Q: The target is a YdeI/OmpD-associated family protein from an unclassified Zunongwangia, possibly a single domain: MLKYVAEATANQKLGAIVKPEISKQLILPPELKDLFKKDEELKKDFAKLPDCKQREYGEYIIEAKKESTKQRRLEKIIPLIKKGVGLNDHYRKT

The starting antibody Fv, numbered sequentially along its heavy (H:) and light (L:) chains, is: VH: EVQLVESGGGLVKPGGSLKLSCAASGFTFSSYGMSWVRQTPEKRLEWVAMINKDGKYTYYPDSVKGRFTISRDNAKNTLYLQMSSLRSEDTAMYYCARVTSVGSFDYWGQGTLVTVSA VL: DIQMTQSPASQSASLGESVTITCLASQTIGIFLAWYQQKPGKSPQLLIYAASFLADGVPSRFSGSGSGTKFSFKISSLQAEDFVSYYCQQVPDDVLTFGGGTKLEIK

The predicted pose of the binder on its target:
């Protein structure tokens, strides 16, 4: 009881910026889960991605506030997931 | 072969209206988003409208919002741009473009010229 | 809204040389950037999508790189047909912006 409440309260009362262990925990938005129900091969391609890239995609969908933006983002990530790339590959000078 | 053919351009006075059309062929039109992009006399490219594959979502920059309306008729394989309250800065070559799933424009028409002049 | 700063506005080079064109986004756009070529009197043609992937039929002398806010486009071993105009485009969710363009001229 206090462990769960203390974690949330500690972020507020102590002024600490504690991000949940998002880098270790994947939360799939419902829209992405629905996409995978319709496309099993895409789901397999997604599962092959490293956890950091999976989180990038999940967060990208969650960040969209408008439904139209969310649908646009869902369309854009399909070919990238199939290529095995992330959204924020490191910057490289060439 | 993918083809996009624009029509409906012409000379119009400020405050006037014009409706552009884009006839699509060589692909399943209803499977793709579509866009209008214009090129000014200074050769700047400016995006002006986008519509998703079933027409449910439309997108506009602030510069044309409220004045331009993108629409599509998937039964006729045709994209439209209704322009109203036209200004001299709307003078441009208007291109119809197909939107890929990643959001880039992989096929463009040859354009139709719109001139807004007193 | 996101602004795209493309540089240089013009560039002179000789056949066989390499050139690099840069686009800067005012906000992070991930890898959602495209590059287009436009020959005089023609409509633009897609060269590169998602920052680094060549469109179908595009010669390998064209390349792109970058993510976030800074993107580069390179042409290696310039050929005569390459001395035309180039544009970047951020390819975001619901507002799209082009760079100002780069005209590549033969020395």
């Amino acid at each position: 009881m206090l462990k769960y409440v203390a974690e949330a309260t500690a972020n507020q009362k102590l002024g600490a910026i504690v991000k949940p262990e998002i880098s270790k925990q994947l939360i799939l938005p419902p829209e992405l889960k629905d996409l995978f129900k319709k496309d099993e091969e895409l789901k397999k391609d997604f599962a092959k991605l490293p956890d950091c890239k999976q989180r990038e995609y999940g967060e990208y969908i969650i960040e969209a506030k408008k439904e139209s933006t969310k649908q646009r983002r869902l369309e854009k990530i399909i070919p990238l997931i199939k290529k095995g790339v992330g959204l924020n590959d490191h910057y490289r000078k060439t | 072969e993918v083809q996009l053919v624009e029509s409906g351009g012409g000379l119009v006075k400020p405050g006037g209206s014009l409706k552009l059309s884009c006839a699509a062929s060589g692909f399943t039109f209803s499977s793709y988003g579509m866009s209008w992009v214009r090129q000014t006399p200074e050769k700047r490219l400016e995006w002006v409208a986008m519509i998703n594959k079933d027409g449910k979502y439309t997108y506009y920059p602030d510069s044309v919002k409220g004045r331009f309306t993108i629409s599509r008729d998937n039964a006729k394989n045709t994209l439209y741009l209704q322009m109203s309250s036209l200004r001299s800065e709307d003078t441009a070559m208007y291109y119809c473009a197909r939107v890929t799933s990643v959001g880039s424009f992989d096929y463009w028409g040859q354009g139709t010229l719109v001139t807004v002049s007193a | 809204d996101i602004q795209m700063t493309q540089s240089p506005a013009s560039q002179s080079a000789s056949l066989g040389e390499s050139v690099t064109i840069t686009c800067l986004a005012s906000q992070t756009i991930g890898i959602f950037l495209a590059w287009y070529q436009q020959k005089p009197g023609k409509s633009p043609q897609l060269l590169i999508y998602a920052a680094s992937f060549l469109a179908d039929g595009v010669p390998s002398r064209f390349s792109g790189s970058g993510s976030g806010t800074k993107f580069s486009f390179k042409i290696s071993s310039l050929q005569a047909e390459d001395f035309v105009s180039y544009y970047c485009q951020q390819v975001p969710d619901d507002v799209l912006t082009f760079g100002g363009g780069t005209k590549l001229e033969i020395k």

All structures and outcomes here are computed predictions, not laboratory measurements.

What does H:M50->Q do in CDR-H2?

A: It is expected to hurt. H:M50 rests against R72 (unprefixed residues are the target's), whereas glutamine yields no reliable pose. A polar amide may be a poor partner for arginine's hydrocarbon stem.

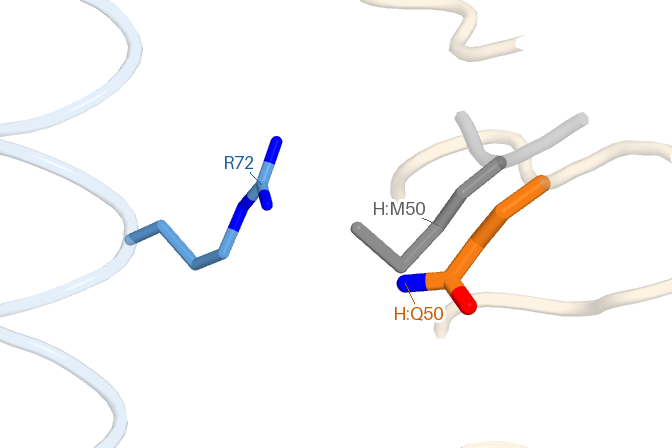
H:M50->Q beside R72, with old side chains gray, new ones orange and target residues blue. Dashes in these pictures mark polar contacts in a single prediction; the text goes by what most predictions agree on, which may be fewer bonds.

Q: What about framework L:Y49->M with L:D93->K in CDR-L3?

A: The variant ranks far worse. L:Y49 lies against K83, while L:D93 touches T69 and forms salt bridges with R73 and K76. The new placement is uncertain. Charge repulsion is plausible, but neither substitution is isolated.

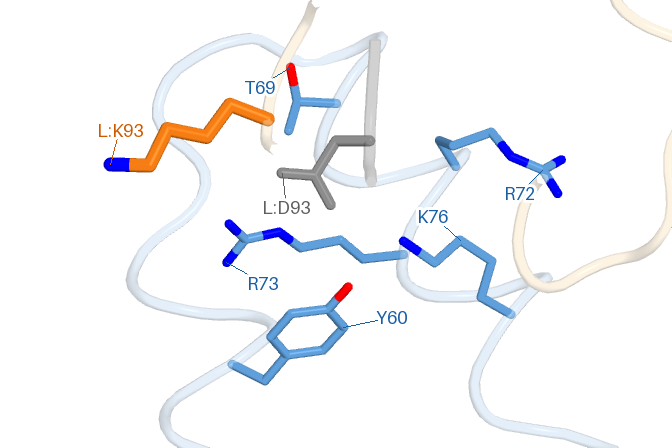
L:D93->K near T69, R73 and K76, laid onto the earlier pose.

Q: And L:G30->L in CDR-L1?

A: Predicted binding is improved, making this the incumbent. Glycine only grazes L87 and N88; leucine nestles against Y60 and L87. The added hydrophobic contact apparently outweighs a lost salt bridge between L:D94 and K66.

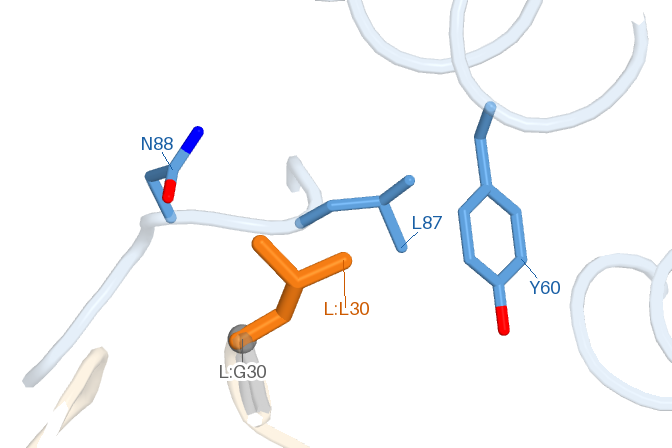
L:G30->L with Y60, L87 and N88.

Q: How does H:V102->D in CDR-H3 fare with L:D93->N?

A: It ranks worse. Valine covers P79 and L80, while aspartate merely brushes K76 and P79. Asparagine keeps the T69 contact but trades the R73 salt bridge for a hydrogen bond. Either loss could matter.

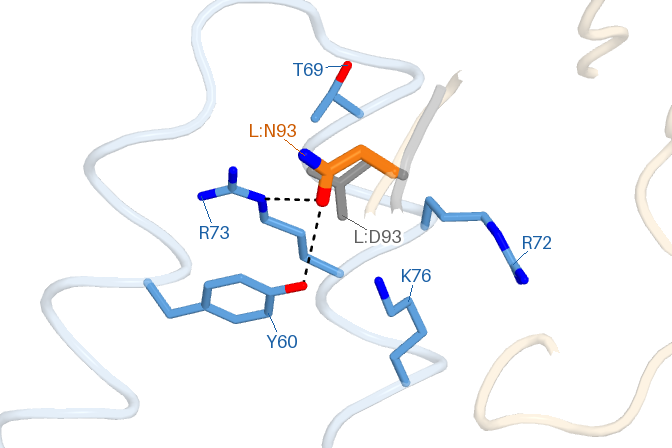
L:D93->N near T69, R73 and K76.

Q: What happens with L:D93->G alone?

A: It is predicted to be strongly deleterious, and the pose becomes unreliable. Glycine has no side chain to meet T69 or pair with R73, suggesting that the acid helps anchor the loop on this basic helix.

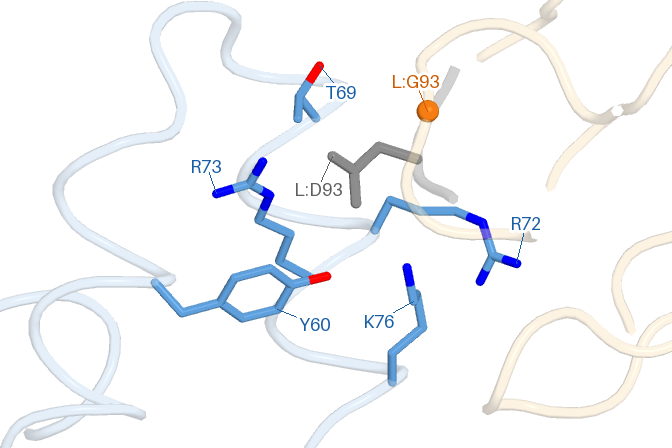
L:D93->G near T69, R73 and K76, laid onto the earlier pose.

Q: And L:F32->V in CDR-L1?

A: Predicted binding is sharply reduced. The phenyl ring sits among Y60, K76, L80 and L87. Valine, which gives no trustworthy pose, is probably too short to span that largely hydrophobic patch.

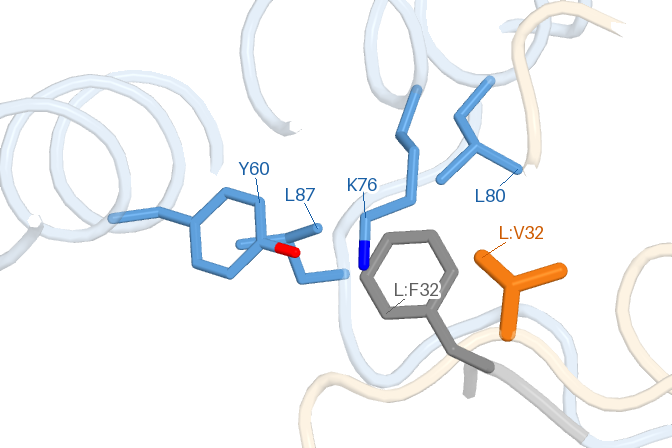
L:F32->V among Y60, K76, L80 and L87.

Q: Suppose L:F32->M accompanies H:Y59->R in CDR-H2?

A: The pair is predicted to be neutral, so the incumbent stays. Methionine retains Y60 and K76 but loses both leucines. Arginine gives up tyrosine's hydrogen bond to the S68 backbone and lies against the like-charged R72. New bonds from L:D93 and L:D94 to R72 may compensate.

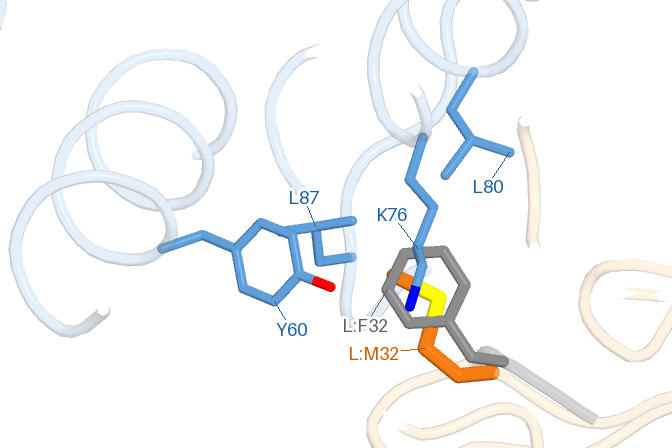
L:F32->M among Y60, K76, L80 and L87.

Q: What of H:V102->P with L:F32->I?

A: Together they rank far worse, with no dependable pose. Both original residues contact L80. Proline could distort CDR-H3, and isoleucine, branched near the backbone like valine, may lack phenylalanine's reach. The blame cannot be divided.

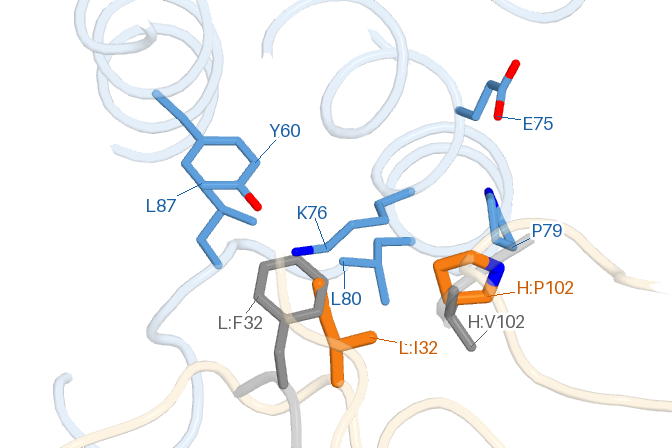
H:V102->P and L:F32->I around Y60, K76, P79, L80 and L87.

Q: What does H:G103->R do in CDR-H3?

A: It is expected to hurt badly. Glycine just skims R72, and arginine leaves the complex without a convincing arrangement. A bulky cation may crowd the site or repel R72.

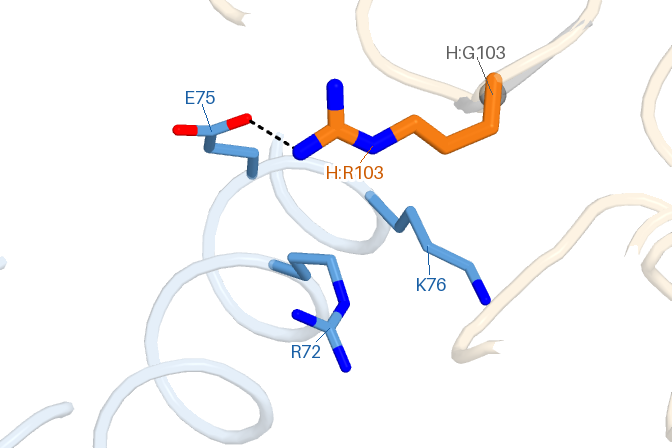
H:G103->R near R72, E75 and K76.

Q: And L:P92->G in CDR-L3?

A: This ranks better and becomes the incumbent. Proline makes only glancing contact with R72 and K76, whereas glycine's backbone hydrogen-bonds to R72, as does that of L:D93. L:Y49 gains a hydrogen bond to K83, and L:D94 regains its K66 salt bridge. Removing proline's constraint may let the loop settle.

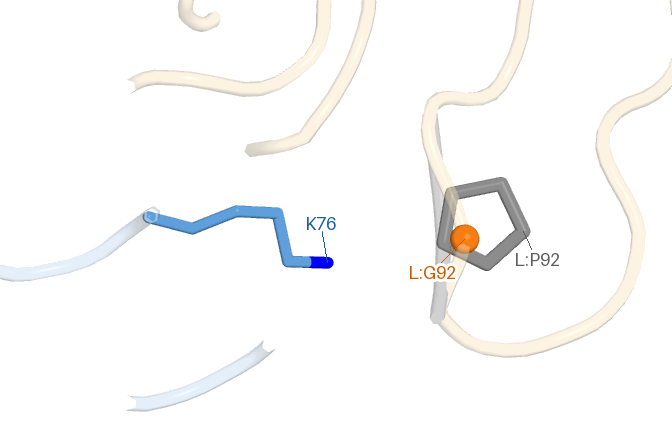
L:P92->G beside K76.

Q: What about L:G92->W?

A: Predicted binding is essentially unchanged, and glycine stays. Tryptophan leans on Y60, and its backbone bonds to Y60 and K76 instead of R72. L:D93 loses contacts with Y60, T69 and R73, perhaps cancelling the gain.

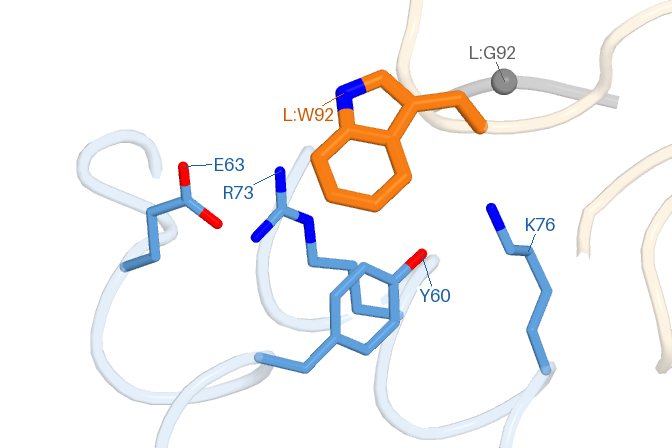
L:G92->W with Y60, E63, R73 and K76.

Q: How about L:G92->Y with H:S101->E in CDR-H3?

A: The combination is predicted to be beneficial, and both carry forward. Tyrosine rests on Y60, hydrogen-bonds to E63, and bonds through its backbone to Y60 and K76. Glutamate keeps serine's P79 contact but loses its backbone bond to K76. L:V91 and L:D94 gain bonds to R72. Neither substitution can take sole credit.

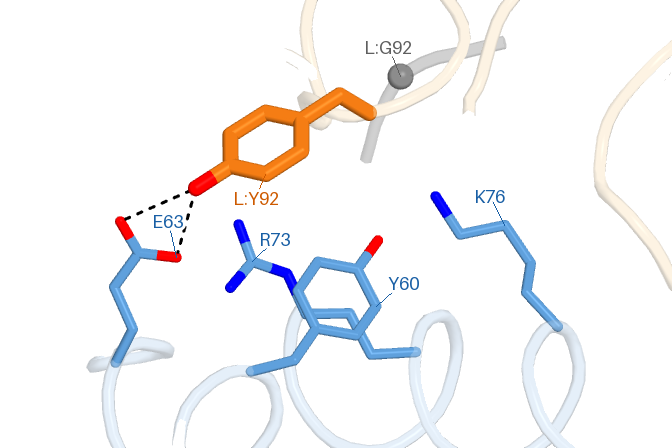
L:G92->Y with Y60, E63, R73 and K76.

Q: And H:M50->Y?

A: It ranks about level, so methionine remains. Tyrosine also lies against R72, although L:V91, L:D93 and L:D94 lose their bonds to that arginine. Given the glutamine result, a sizeable nonpolar surface seems to suit this position.

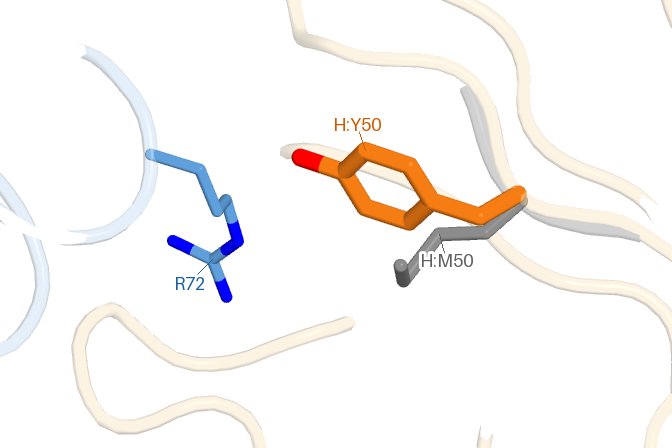
H:M50->Y beside R72, with the old binder laid onto the new pose.

Q: What follows from L:F32->D with L:D93->E?

A: Predicted binding is greatly reduced. L:E93 preserves the backbone bond to R72. L:D32 gains a hydrogen bond to Y60 and a salt bridge with K76 but abandons L80 and L87, while L:I31 and L:Y92 lose backbone bonds. Polar contacts probably cannot replace the ring's hydrophobic coverage, though L:E93 may contribute.

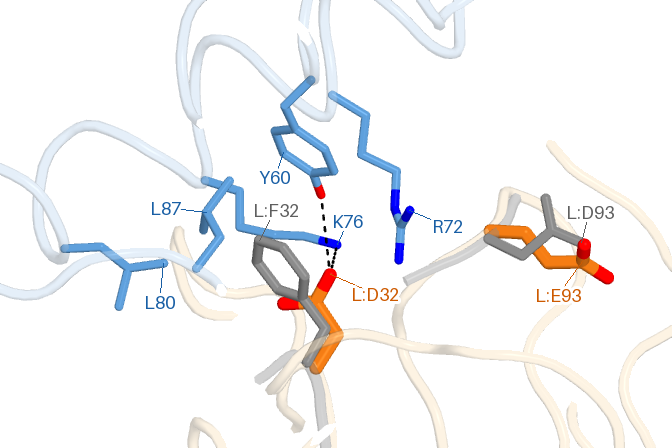
L:F32->D and L:D93->E near Y60, R72, K76, L80 and L87.

Q: And L:T28->F in CDR-L1 with L:Y92->L?

A: This ranks far worse. Neither residue at L:28 contacts the target consistently. Leucine keeps the backbone bonds but loses tyrosine's side-chain contacts with Y60 and E63, and L:V91 and L:D94 release R72. Since glycine is tolerated at L:92, these contacts do not readily explain so large a drop.

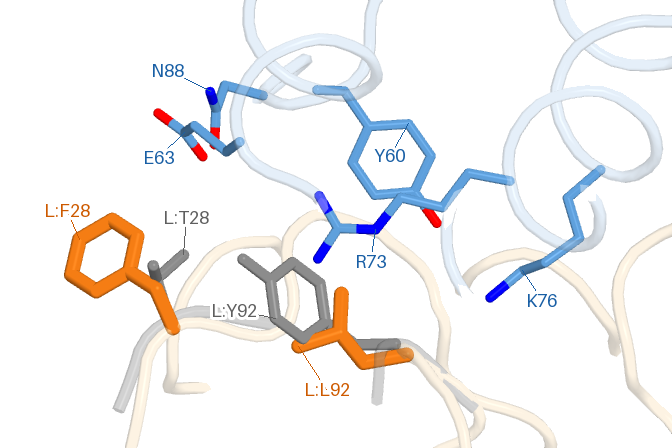
L:T28->F and L:Y92->L with Y60, E63, R73, K76 and N88.

Q: What does L:F53->H do in CDR-L2?

A: It is expected to hurt. Phenylalanine touches K83 and V85, histidine only K83. The smaller, more polar ring probably covers this nonpolar surface less well.

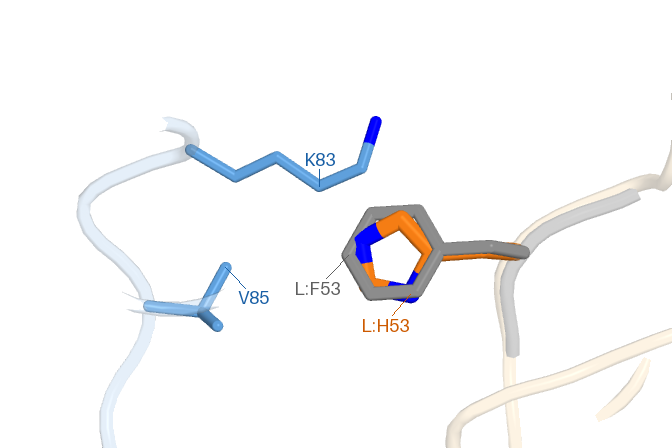
L:F53->H beside K83 and V85.

Q: How about H:Y57->L in CDR-H2 with L:Y49->Q?

A: Predicted binding is reduced. Leucine keeps S68 but no longer reaches Q71, and glutamine loses tyrosine's contact and hydrogen bond with K83. Either ring, or both, could be important.

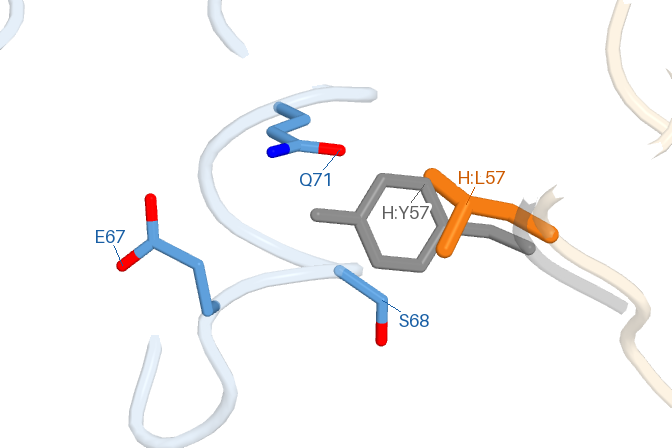
H:Y57->L near E67, S68 and Q71.

Q: And L:Y92->H?

A: It is predicted to be neutral, and tyrosine stays. Histidine keeps the backbone bond to K76 but loses Y60 and E63, while H:Y57 regains contact with E67. Tyrosine's bond to E63 therefore seems dispensable.

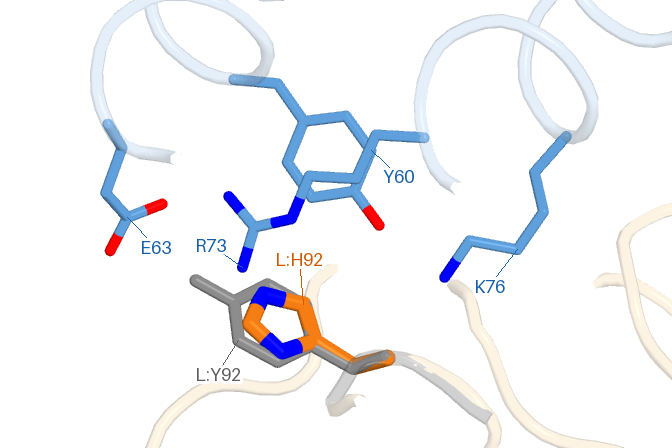
L:Y92->H with Y60, E63, R73 and K76.

Q: Which design is best overall?

A: The one carrying L:G30->L, L:P92->Y and H:S101->E. It ranks far better than the start, and its interface is confidently predicted: VH: EVQLVESGGGLVKPGGSLKLSCAASGFTFSSYGMSWVRQTPEKRLEWVAMINKDGKYTYYPDSVKGRFTISRDNAKNTLYLQMSSLRSEDTAMYYCARVTEVGSFDYWGQGTLVTVSA VL: DIQMTQSPASQSASLGESVTITCLASQTILIFLAWYQQKPGKSPQLLIYAASFLADGVPSRFSGSGSGTKFSFKISSLQAEDFVSYYCQQVYDDVLTFGGGTKLEIK

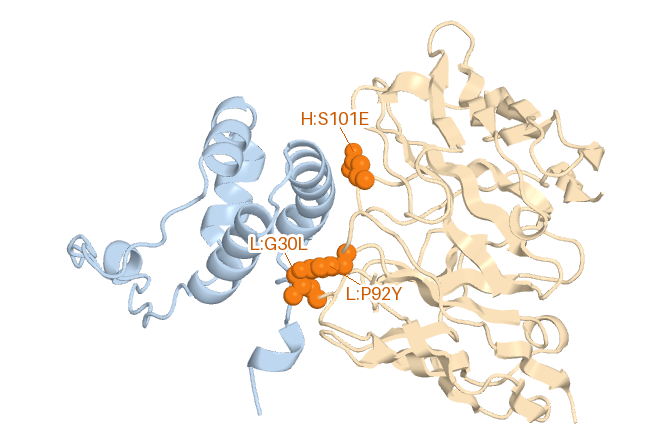
The final complex, with the target pale blue, the binder pale orange and side chains that differ from the start as orange spheres.

Q: What does this target want from a binder?

A: The predictions favor hydrophobic coverage of Y60, P79, L80 and L87, supplied by L:L30, L:I31, L:F32 and H:V102. L:32 appears to need a ring or a long nonpolar side chain, and L:F53 suits K83 and V85.

Along the basic helix, they favor aspartate at L:93, CDR-L3 backbone bonds to R72 and K76, and methionine or tyrosine at H:50. L:D94 pairs with R72 in the best design. At L:92, glycine ranks above proline, and tryptophan, tyrosine and histidine are accommodated. Tyrosine at L:92 and glutamate at H:101 are supported as a gain only together, as is the case for keeping L:Y49 and H:Y57.

The predictions argue against valine at L:32, glycine at L:93, glutamine at H:50, histidine at L:53 and arginine at H:103. With less certainty, they also discourage a positive charge at L:93 and acids facing the hydrophobic patch.